Client: How does a small protein grip a largely greasy, helical surface broken up by polar side chains? My target is the middle component of a three-component ABC system from Photobacterium, possibly just one domain of it.

Target sequence: MKNEVKYKFPMSVIALNFVFQHTGKISLSKSILIYPFISNNELLNILSRKGNETPSLEKLIINSASCFSNFDERYKESLSMTINAIQYLYQMNYINIDNGYIYLLKEIKYTKDMGKKLDKINKASKNISNILNEPVEKLYLNLKVTI

Starting 85-residue minibinder: GLEAIEKILEDNIDKYFLKALLLIALKLGGKDKKEVEEIIKLAKSGNEEEAKEKAKEKAEEVMKKLMKNPKEQQMPIEELVKLLQ

Predicted complex (target, then binder):
């Protein structure tokens, strides 16, 4: 079994919690878009940089088009794992889910034993939350997620 | 695909989440796939309220099926972090 498969579920659990720390309330429909932003290393590096906040999803896509060309594929590949991570967070009382929305109950704090990728994800989490503030229909349209 | 179901869920706040679960059902194949295809037929035939209710029920069933590996689902976070090493 590949080392990446070994890391993916724990990483997604912690990554979602990091992003939820900045979103406050977030719909379930938006939450399943999170993992594809962190699964591409170049995109994650862009999102984790300090300085200017990403001004809009449209500008990010234009300036980083190669990172988004396979976003739908990454979304579909990670979908079951993301849903399992949401279930873990719910069952372990890190989130509540009510009327289609996620509410954060408990923060997971970054620690060095989580590794460098989760350090970057933690640093990117505010930018990801800001992107997710756009209307959900605009997110799915611009990210070209097909169902 | 799921275009017919999208229309019946249009006003639902979690429509994309529900569609995602139905996509998983299609990928599971067998009875799950057949049931989603029946829901699509209901939506196309104008039985929109029944199709909506069945879509929500099927999505809930799929969520329960996705919990097939309970070992990691039951670990406290400290043990889950050890898997990152």
């Amino acid at each position: 079994m590949k080392n990446e498969v070994k890391y993916k579920f724990p990483m997604s659990v912690i990554a979602l919690n990091f992003v939820f720390q900045h979103t406050g309330k977030i719909s379930l429909s938006k939450s399943i878009l999170i993992y594809p932003f962190i699964s591409n290393n170049e995109l994650l590096n862009i999102l984790s940089r300090k300085g200017n906040e990403t001004p809009s999803l449209e500008k990010l896509i234009i300036n980083s088009a190669s990172c988004f060309s396979n976003f739908d594929e990454r979304y579909k590949e990670s979908l079951s794992m993301t849903i399992n991570a949401i279930q873990y967070l719910y069952q372990m009382n890190y989130i509540n889910i009510d009327n289609g929305y996620i509410y954060l109950l408990k923060e997971i704090k970054y620690t060095k034993d989580m590794g460098k990728k989760l350090d970057k994800i933690n640093k990117a989490s505010k930018n990801i939350s800001n992107i997710l503030n756009e209307p959900v229909e605009k997110l799915y349209l611009n990210l070209k997620v097909t169902i | 695909g799921l275009e017919a179901i999208e229309k019946i869920l249009e006003d639902n706040i979690d429509k994309y989440f529900l569609k995602a679960l139905l996509l998983i059902a299609l990928k599971l194949g067998g009875k799950d796939k057949k049931e989603v295809e029946e829901i699509i037929k209901l939506a196309k035939s104008g039985n929109e309220e029944e199709a909506k209710e069945k879509a929500k029920e099927k999505a809930e069933e799929v969520m329960k099926k996705l919990m097939k590996n309970p070992k990691e689902q039951q670990m406290p976070i400290e043990e889950l972090v050890k898997l990152l090493q």

Consultant: It must cover nonpolar patches while leaving polar groups with partners or water. All structures and binding outcomes here are computed, not measured. Each candidate makes substitutions in the binder and is compared with the baseline, the best design so far.

Client: In the binder's second helix, F17 rests against target L28, I32 and I83. What does F17I do?

Consultant: Predicted binding is much weaker. Isoleucine keeps L28 and I32 but loses I83, and the binder's K15 salt bridge disappears. The shorter, branched side chain probably cannot span this patch.

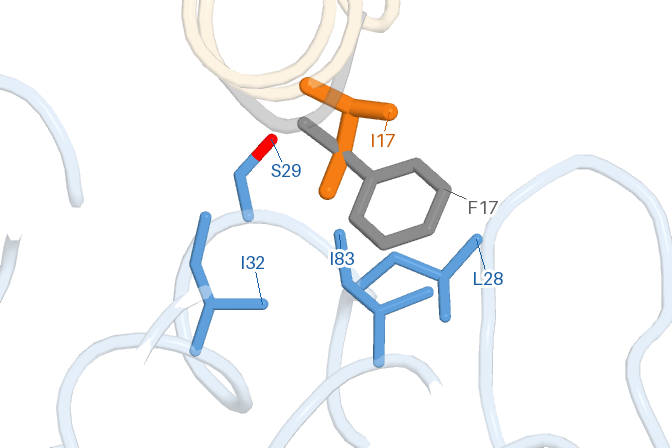
F17I beside target L28, S29, I32 and I83, with the old side chain gray, the new orange and the target blue. Here and below, any dashes link polar atoms that lie close in one sampled model; the discussion ignores those that don't recur across predictions.

Client: And F17M/I24W/M67S? I24 touches target L79, and M67 touches target Q87.

Consultant: It ranks far worse. Methionine retains phenylalanine's greasy partners, tryptophan stays on L79, and serine hydrogen-bonds to Q87. Backbone hydrogen bonds from binder 16 and 17 to target S29 vanish, but no single substitution can be blamed.

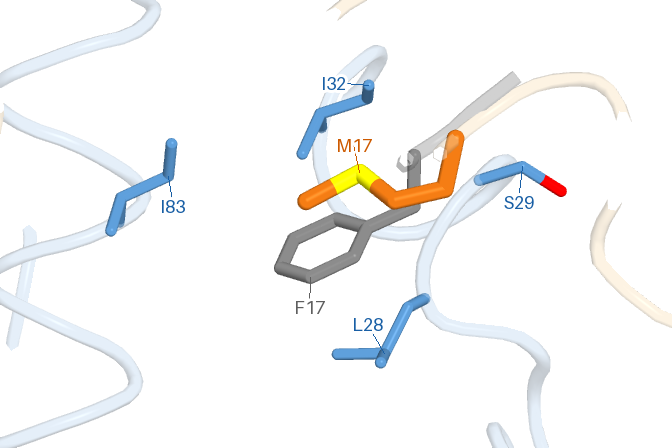
F17M with target L28, S29, I32 and I83.

Client: What about K15L/F17S/Q85K? K15 pairs with target E137, and Q85 grazes target D113.

Consultant: This is computed to be very unfavorable. Lysine reaches D113, but leucine finds no lasting partner, and serine abandons target I32 and I83. Lost nonpolar coverage may contribute.

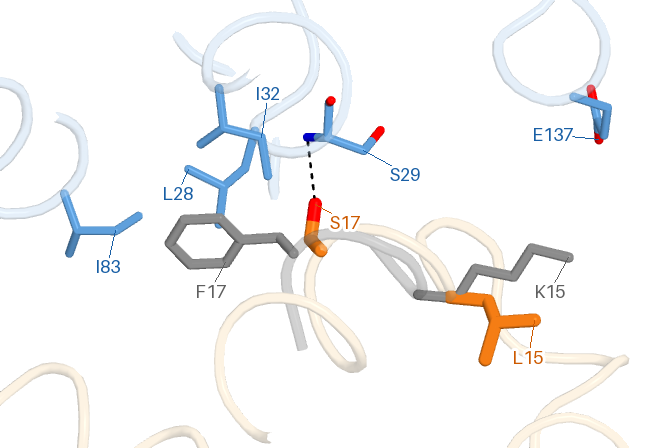
F17S and K15L with target L28, S29, I32, I83 and E137.

Client: What if the loop residue against target Q87 changes alone, as M67Q?

Consultant: Predicted binding is about the same. Glutamine keeps Q87 and hydrogen-bonds to target Q91. The binder's K15 salt bridge goes, so it seems dispensable here.

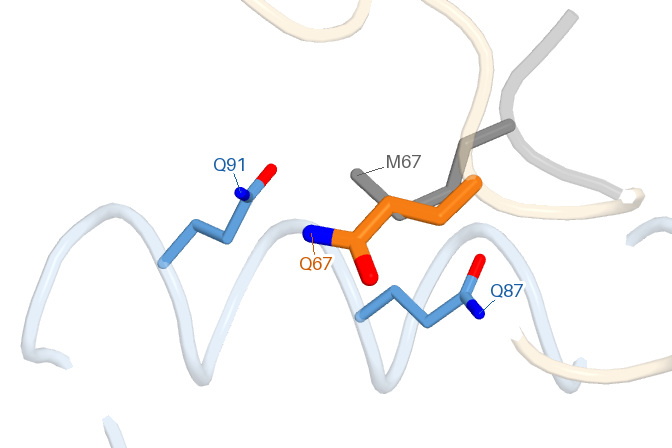
M67Q with target Q87 and Q91.

Client: How does I13V/F17Y/E72I fare? Loop residue I13 touches target Y101, and E72, in the fifth helix, touches target F9.

Consultant: It ranks better and becomes the baseline. Valine keeps Y101 and gains a backbone hydrogen bond to target S29, while tyrosine preserves the ring's contacts. Isoleucine plausibly suits nonpolar F9 better than a charge does, though the credit cannot be divided.

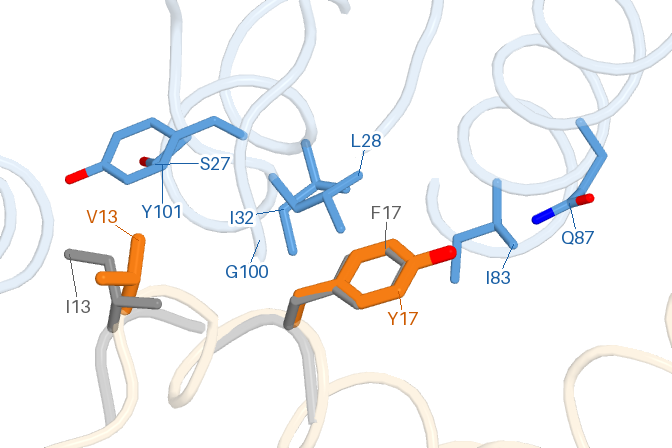
F17Y and I13V with target L28, I32, I83 and Y101.

Client: Consider M63I/L80K/L84K. M63 skims target I83 and Q87. In the sixth helix, L80 covers target F9, P10, V13 and Y88, and L84 covers target Y7, P10, M11, M114 and L118.

Consultant: Predicted binding is far weaker. Isoleucine meets Q87, but both lysines largely leave the surface. Burying charges in so greasy a region is probably too costly.

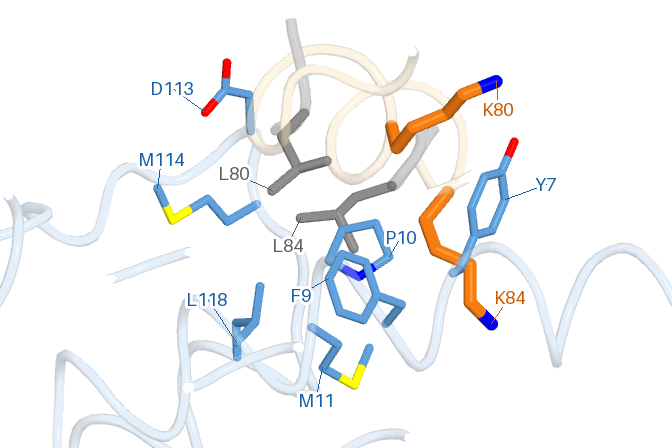
L84K and L80K with target F9, P10, M11, M114 and L118.

Client: And D14P/K19H/M63F? D14 lies against target L28 and G100, and K19 against target I147.

Consultant: The candidate ranks much worse. Histidine keeps I147 and phenylalanine settles against target I83 and Q87. Proline loses L28, and binder V13 loses its hydrogen bond to target S29, so a distorted loop is one possible cause.

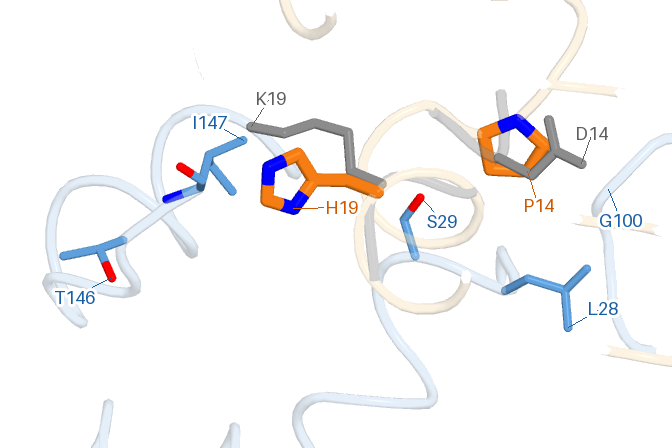
D14P and K19H with target L28, G100 and I147.

Client: What of Y17R/Q73Y/L83W? Y17 spans the target's L28 patch, Q73 hydrogen-bonds to the backbone of target Y88, and binder L83 touches target P10.

Consultant: Together they are computed to be strongly unfavorable. The new tyrosine hydrogen-bonds to target N84 and tryptophan adds target K6, but arginine loses target I32 and I83. Its charge may suit that patch poorly.

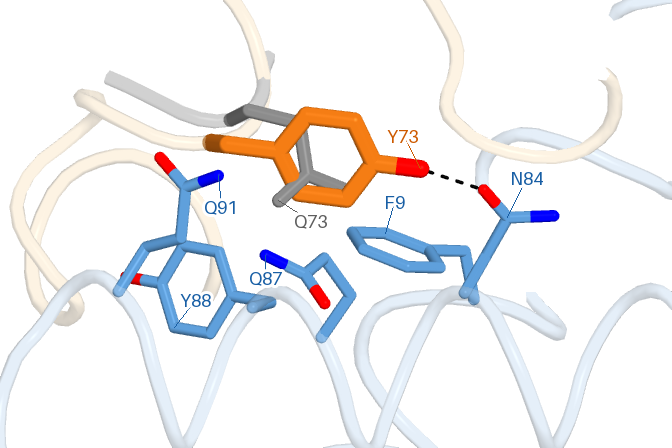
Q73Y with target N84, Q87, Y88 and Q91.

Client: L2E/Y17T/A20Y also replaces that ring. L2 touches target I147, and A20 touches target L79.

Consultant: It ranks far worse, with no reliable placement of the binder, so contacts cannot explain it. Removing one ring and crowding in another could both hurt.

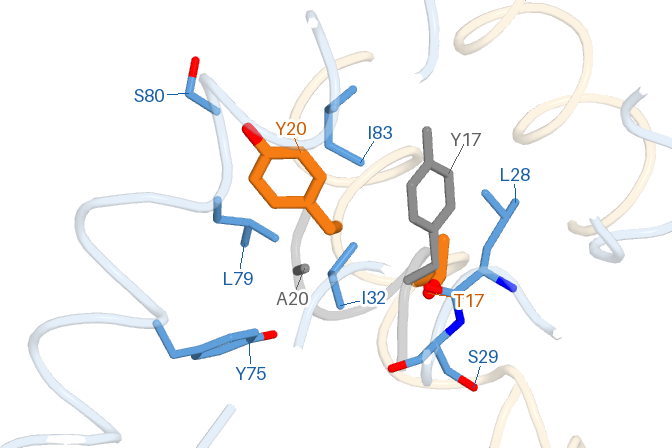
Y17T and A20Y with target L28, I32, L79 and I83.

Client: What about I77L? I77 sits against target Y94 and I108, its backbone hydrogen-bonded to target Y88.

Consultant: Predicted binding hardly changes. Leucine keeps all this and adds target I14, so either aliphatic shape seems to fit.

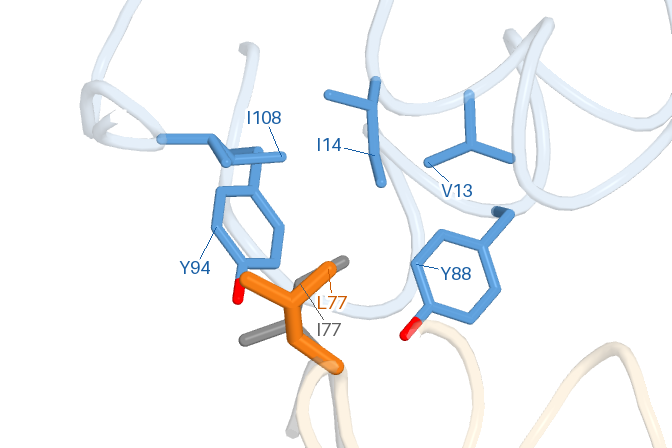
I77L with target I14, Y88, Y94 and I108.

Client: Next door, P76 only brushes target Y88 and M92. What does P76F do?

Consultant: Predicted binding is much weaker, and the binder's position becomes uncertain. Proline may matter by shaping the entry to the sixth helix.

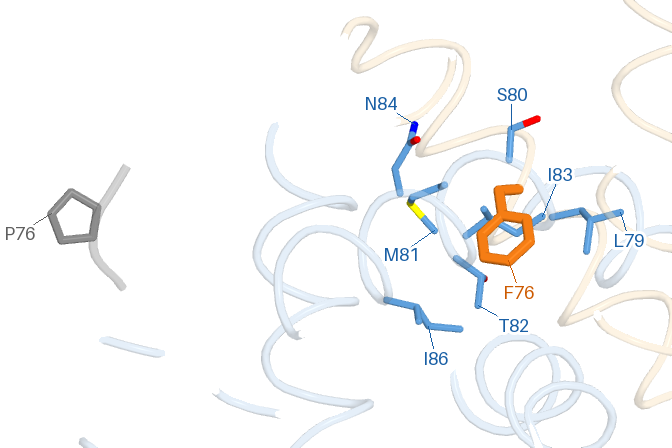
P76F laid onto the earlier design's pose, with target S80, I83 and N84.

Client: And D14H, in the loop against target L28 and G100?

Consultant: That ranks far worse. Histidine hydrogen-bonds to the G100 backbone but loses L28, and the binder's K15 salt bridge breaks. Aspartate may help organize this loop, which would also fit the proline candidate.

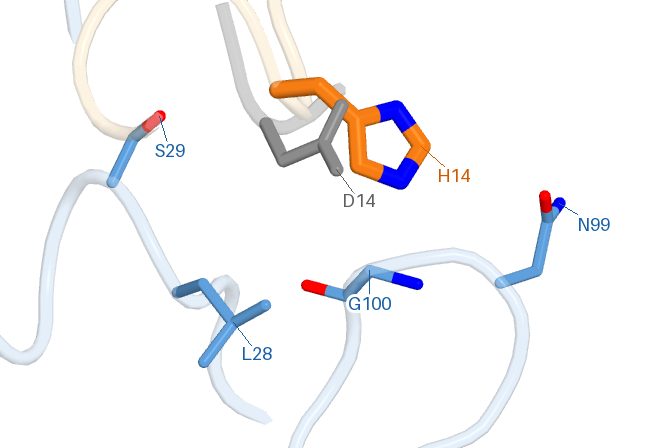
D14H with target L28, S29, N99 and G100.

Client: How about L21M/L83A/Q85D? L21 touches target I83, binder L83 touches target P10, and Q85 is near target D113.

Consultant: The combination is computed to be very unfavorable. Methionine keeps I83, while alanine trades P10 for target Y7. Lost coverage or an acid near D113 could be responsible.

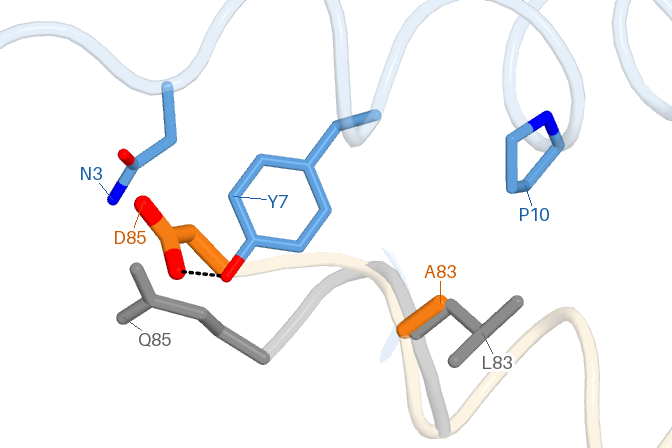
L83A and Q85D with target N3, Y7 and P10.

Client: Y16 contacts target S29, V136 and Y140. What happens with Y16M?

Consultant: It ranks about level. Methionine exchanges V136 for target I147 and keeps the backbone hydrogen bond to S29, so a ring seems optional here.

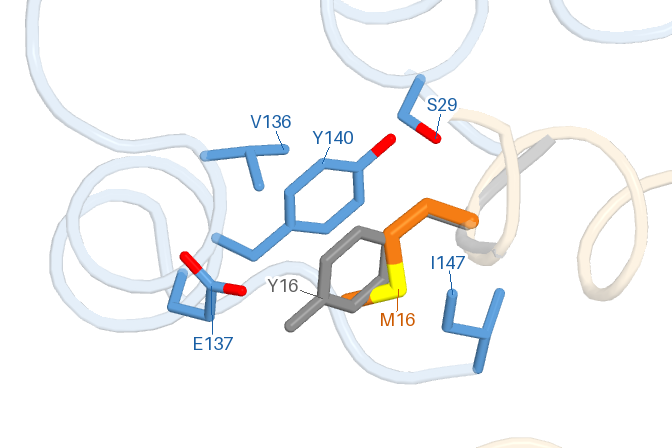
Y16M with target S29, V136, Y140 and I147.

Client: And E10D, at a loop position with no persistent target contact?

Consultant: Predicted binding is weaker. Aspartate has no partner either, but binder V13 loses target S29 and Y101, and binder D14 shifts from target L28 to S29. The effect is probably indirect, through the loop's shape.

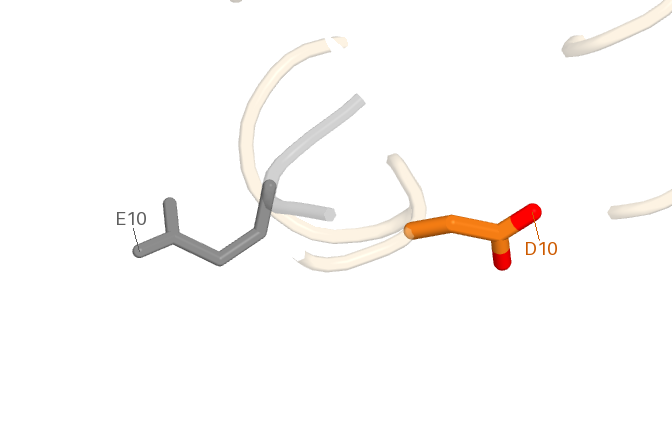
E10D, with the old binder laid onto the new pose and no target residue near enough to draw.

Client: What does Q73Y do alone, replacing the glutamine against target Y88?

Consultant: The ranking is essentially unchanged. Tyrosine lies along target N84, Q87 and Y88, moving the hydrogen bond to N84. This points to Y17R or L83W in the earlier combination's loss.

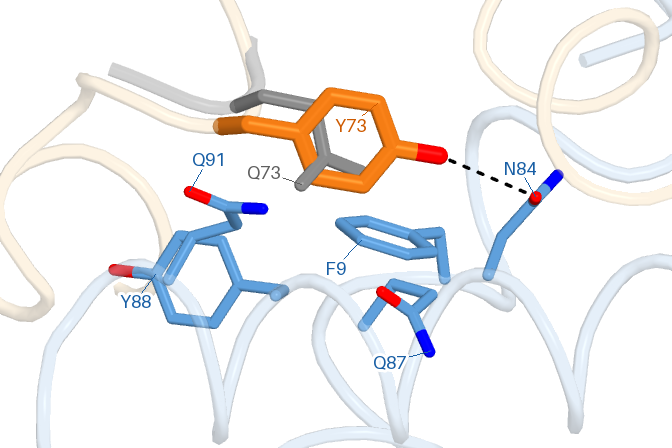
Q73Y with target N84, Q87, Y88 and Q91.

Client: In the second helix, L23 touches target K76 and I147. What about L23F?

Consultant: Predicted binding is stronger, making this the baseline. Phenylalanine keeps both partners, and binder Y16 gains a hydrogen bond to target E137. The broader ring may better cover I147 and the lysine's hydrocarbon stem.

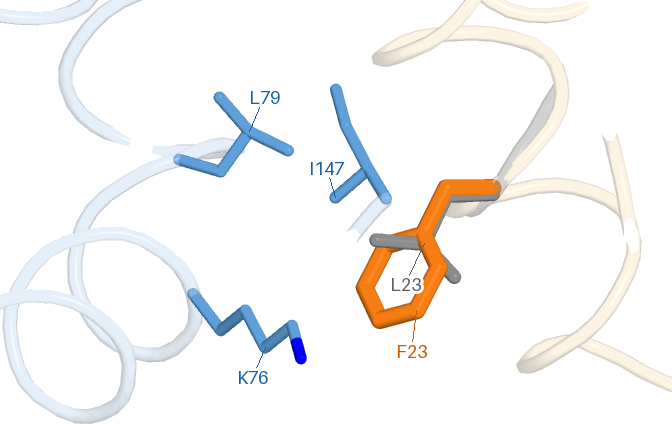
L23F with target K76, L79 and I147.

Client: And Y17L, replacing the ring across target L28, I32 and I83?

Consultant: It ranks worse. Leucine keeps its backbone hydrogen bond to target S29 but, like isoleucine, misses I83, again suggesting that reach matters.

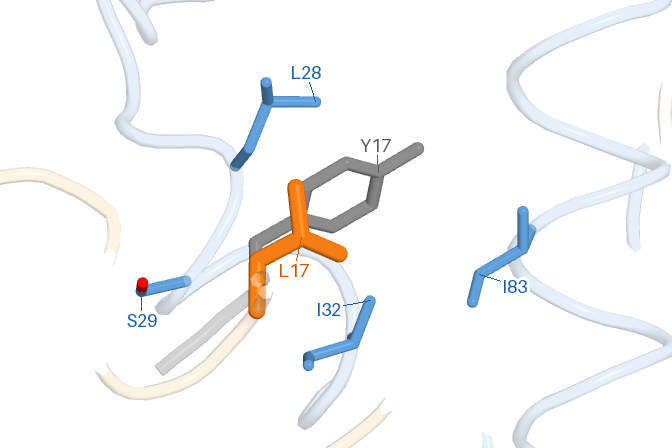
Y17L with target L28, S29, I32 and I83.

Client: Which design comes out best?

Consultant: The one carrying I13V/F17Y/L23F/E72I ranks better than the start, with a confidently predicted interface.

Final sequence: GLEAIEKILEDNVDKYYLKALLFIALKLGGKDKKEVEEIIKLAKSGNEEEAKEKAKEKAEEVMKKLMKNPKIQQMPIEELVKLLQ

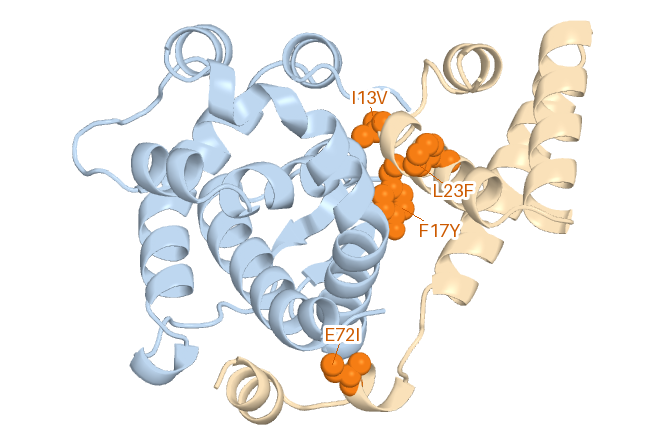
The final complex, with the target pale blue, the binder pale orange and the changed side chains as orange spheres.

Client: So what does this target want?

Consultant: The predictions favor two nonpolar anchors. One centers on an aromatic ring at binder 17 spanning target L28, I32 and I83, with phenylalanine at 23 against target K76 and I147, and backbone hydrogen bonds to target S29. The other places aliphatic side chains at binder 77, 80 and 84 over the surface around target P10, Y88, I108 and M114. Isoleucine at 72, against target F9, belongs to the best design but is never tested alone.

Binder 16, 67 and 73 tolerate the alternatives tried. The predictions favor keeping binder E10, D14 and P76, probably for local shape, and avoiding shorter nonaromatic side chains at 17. Less certainly, since the evidence comes from combined substitutions, they favor keeping charges away from 17, 80 and 84.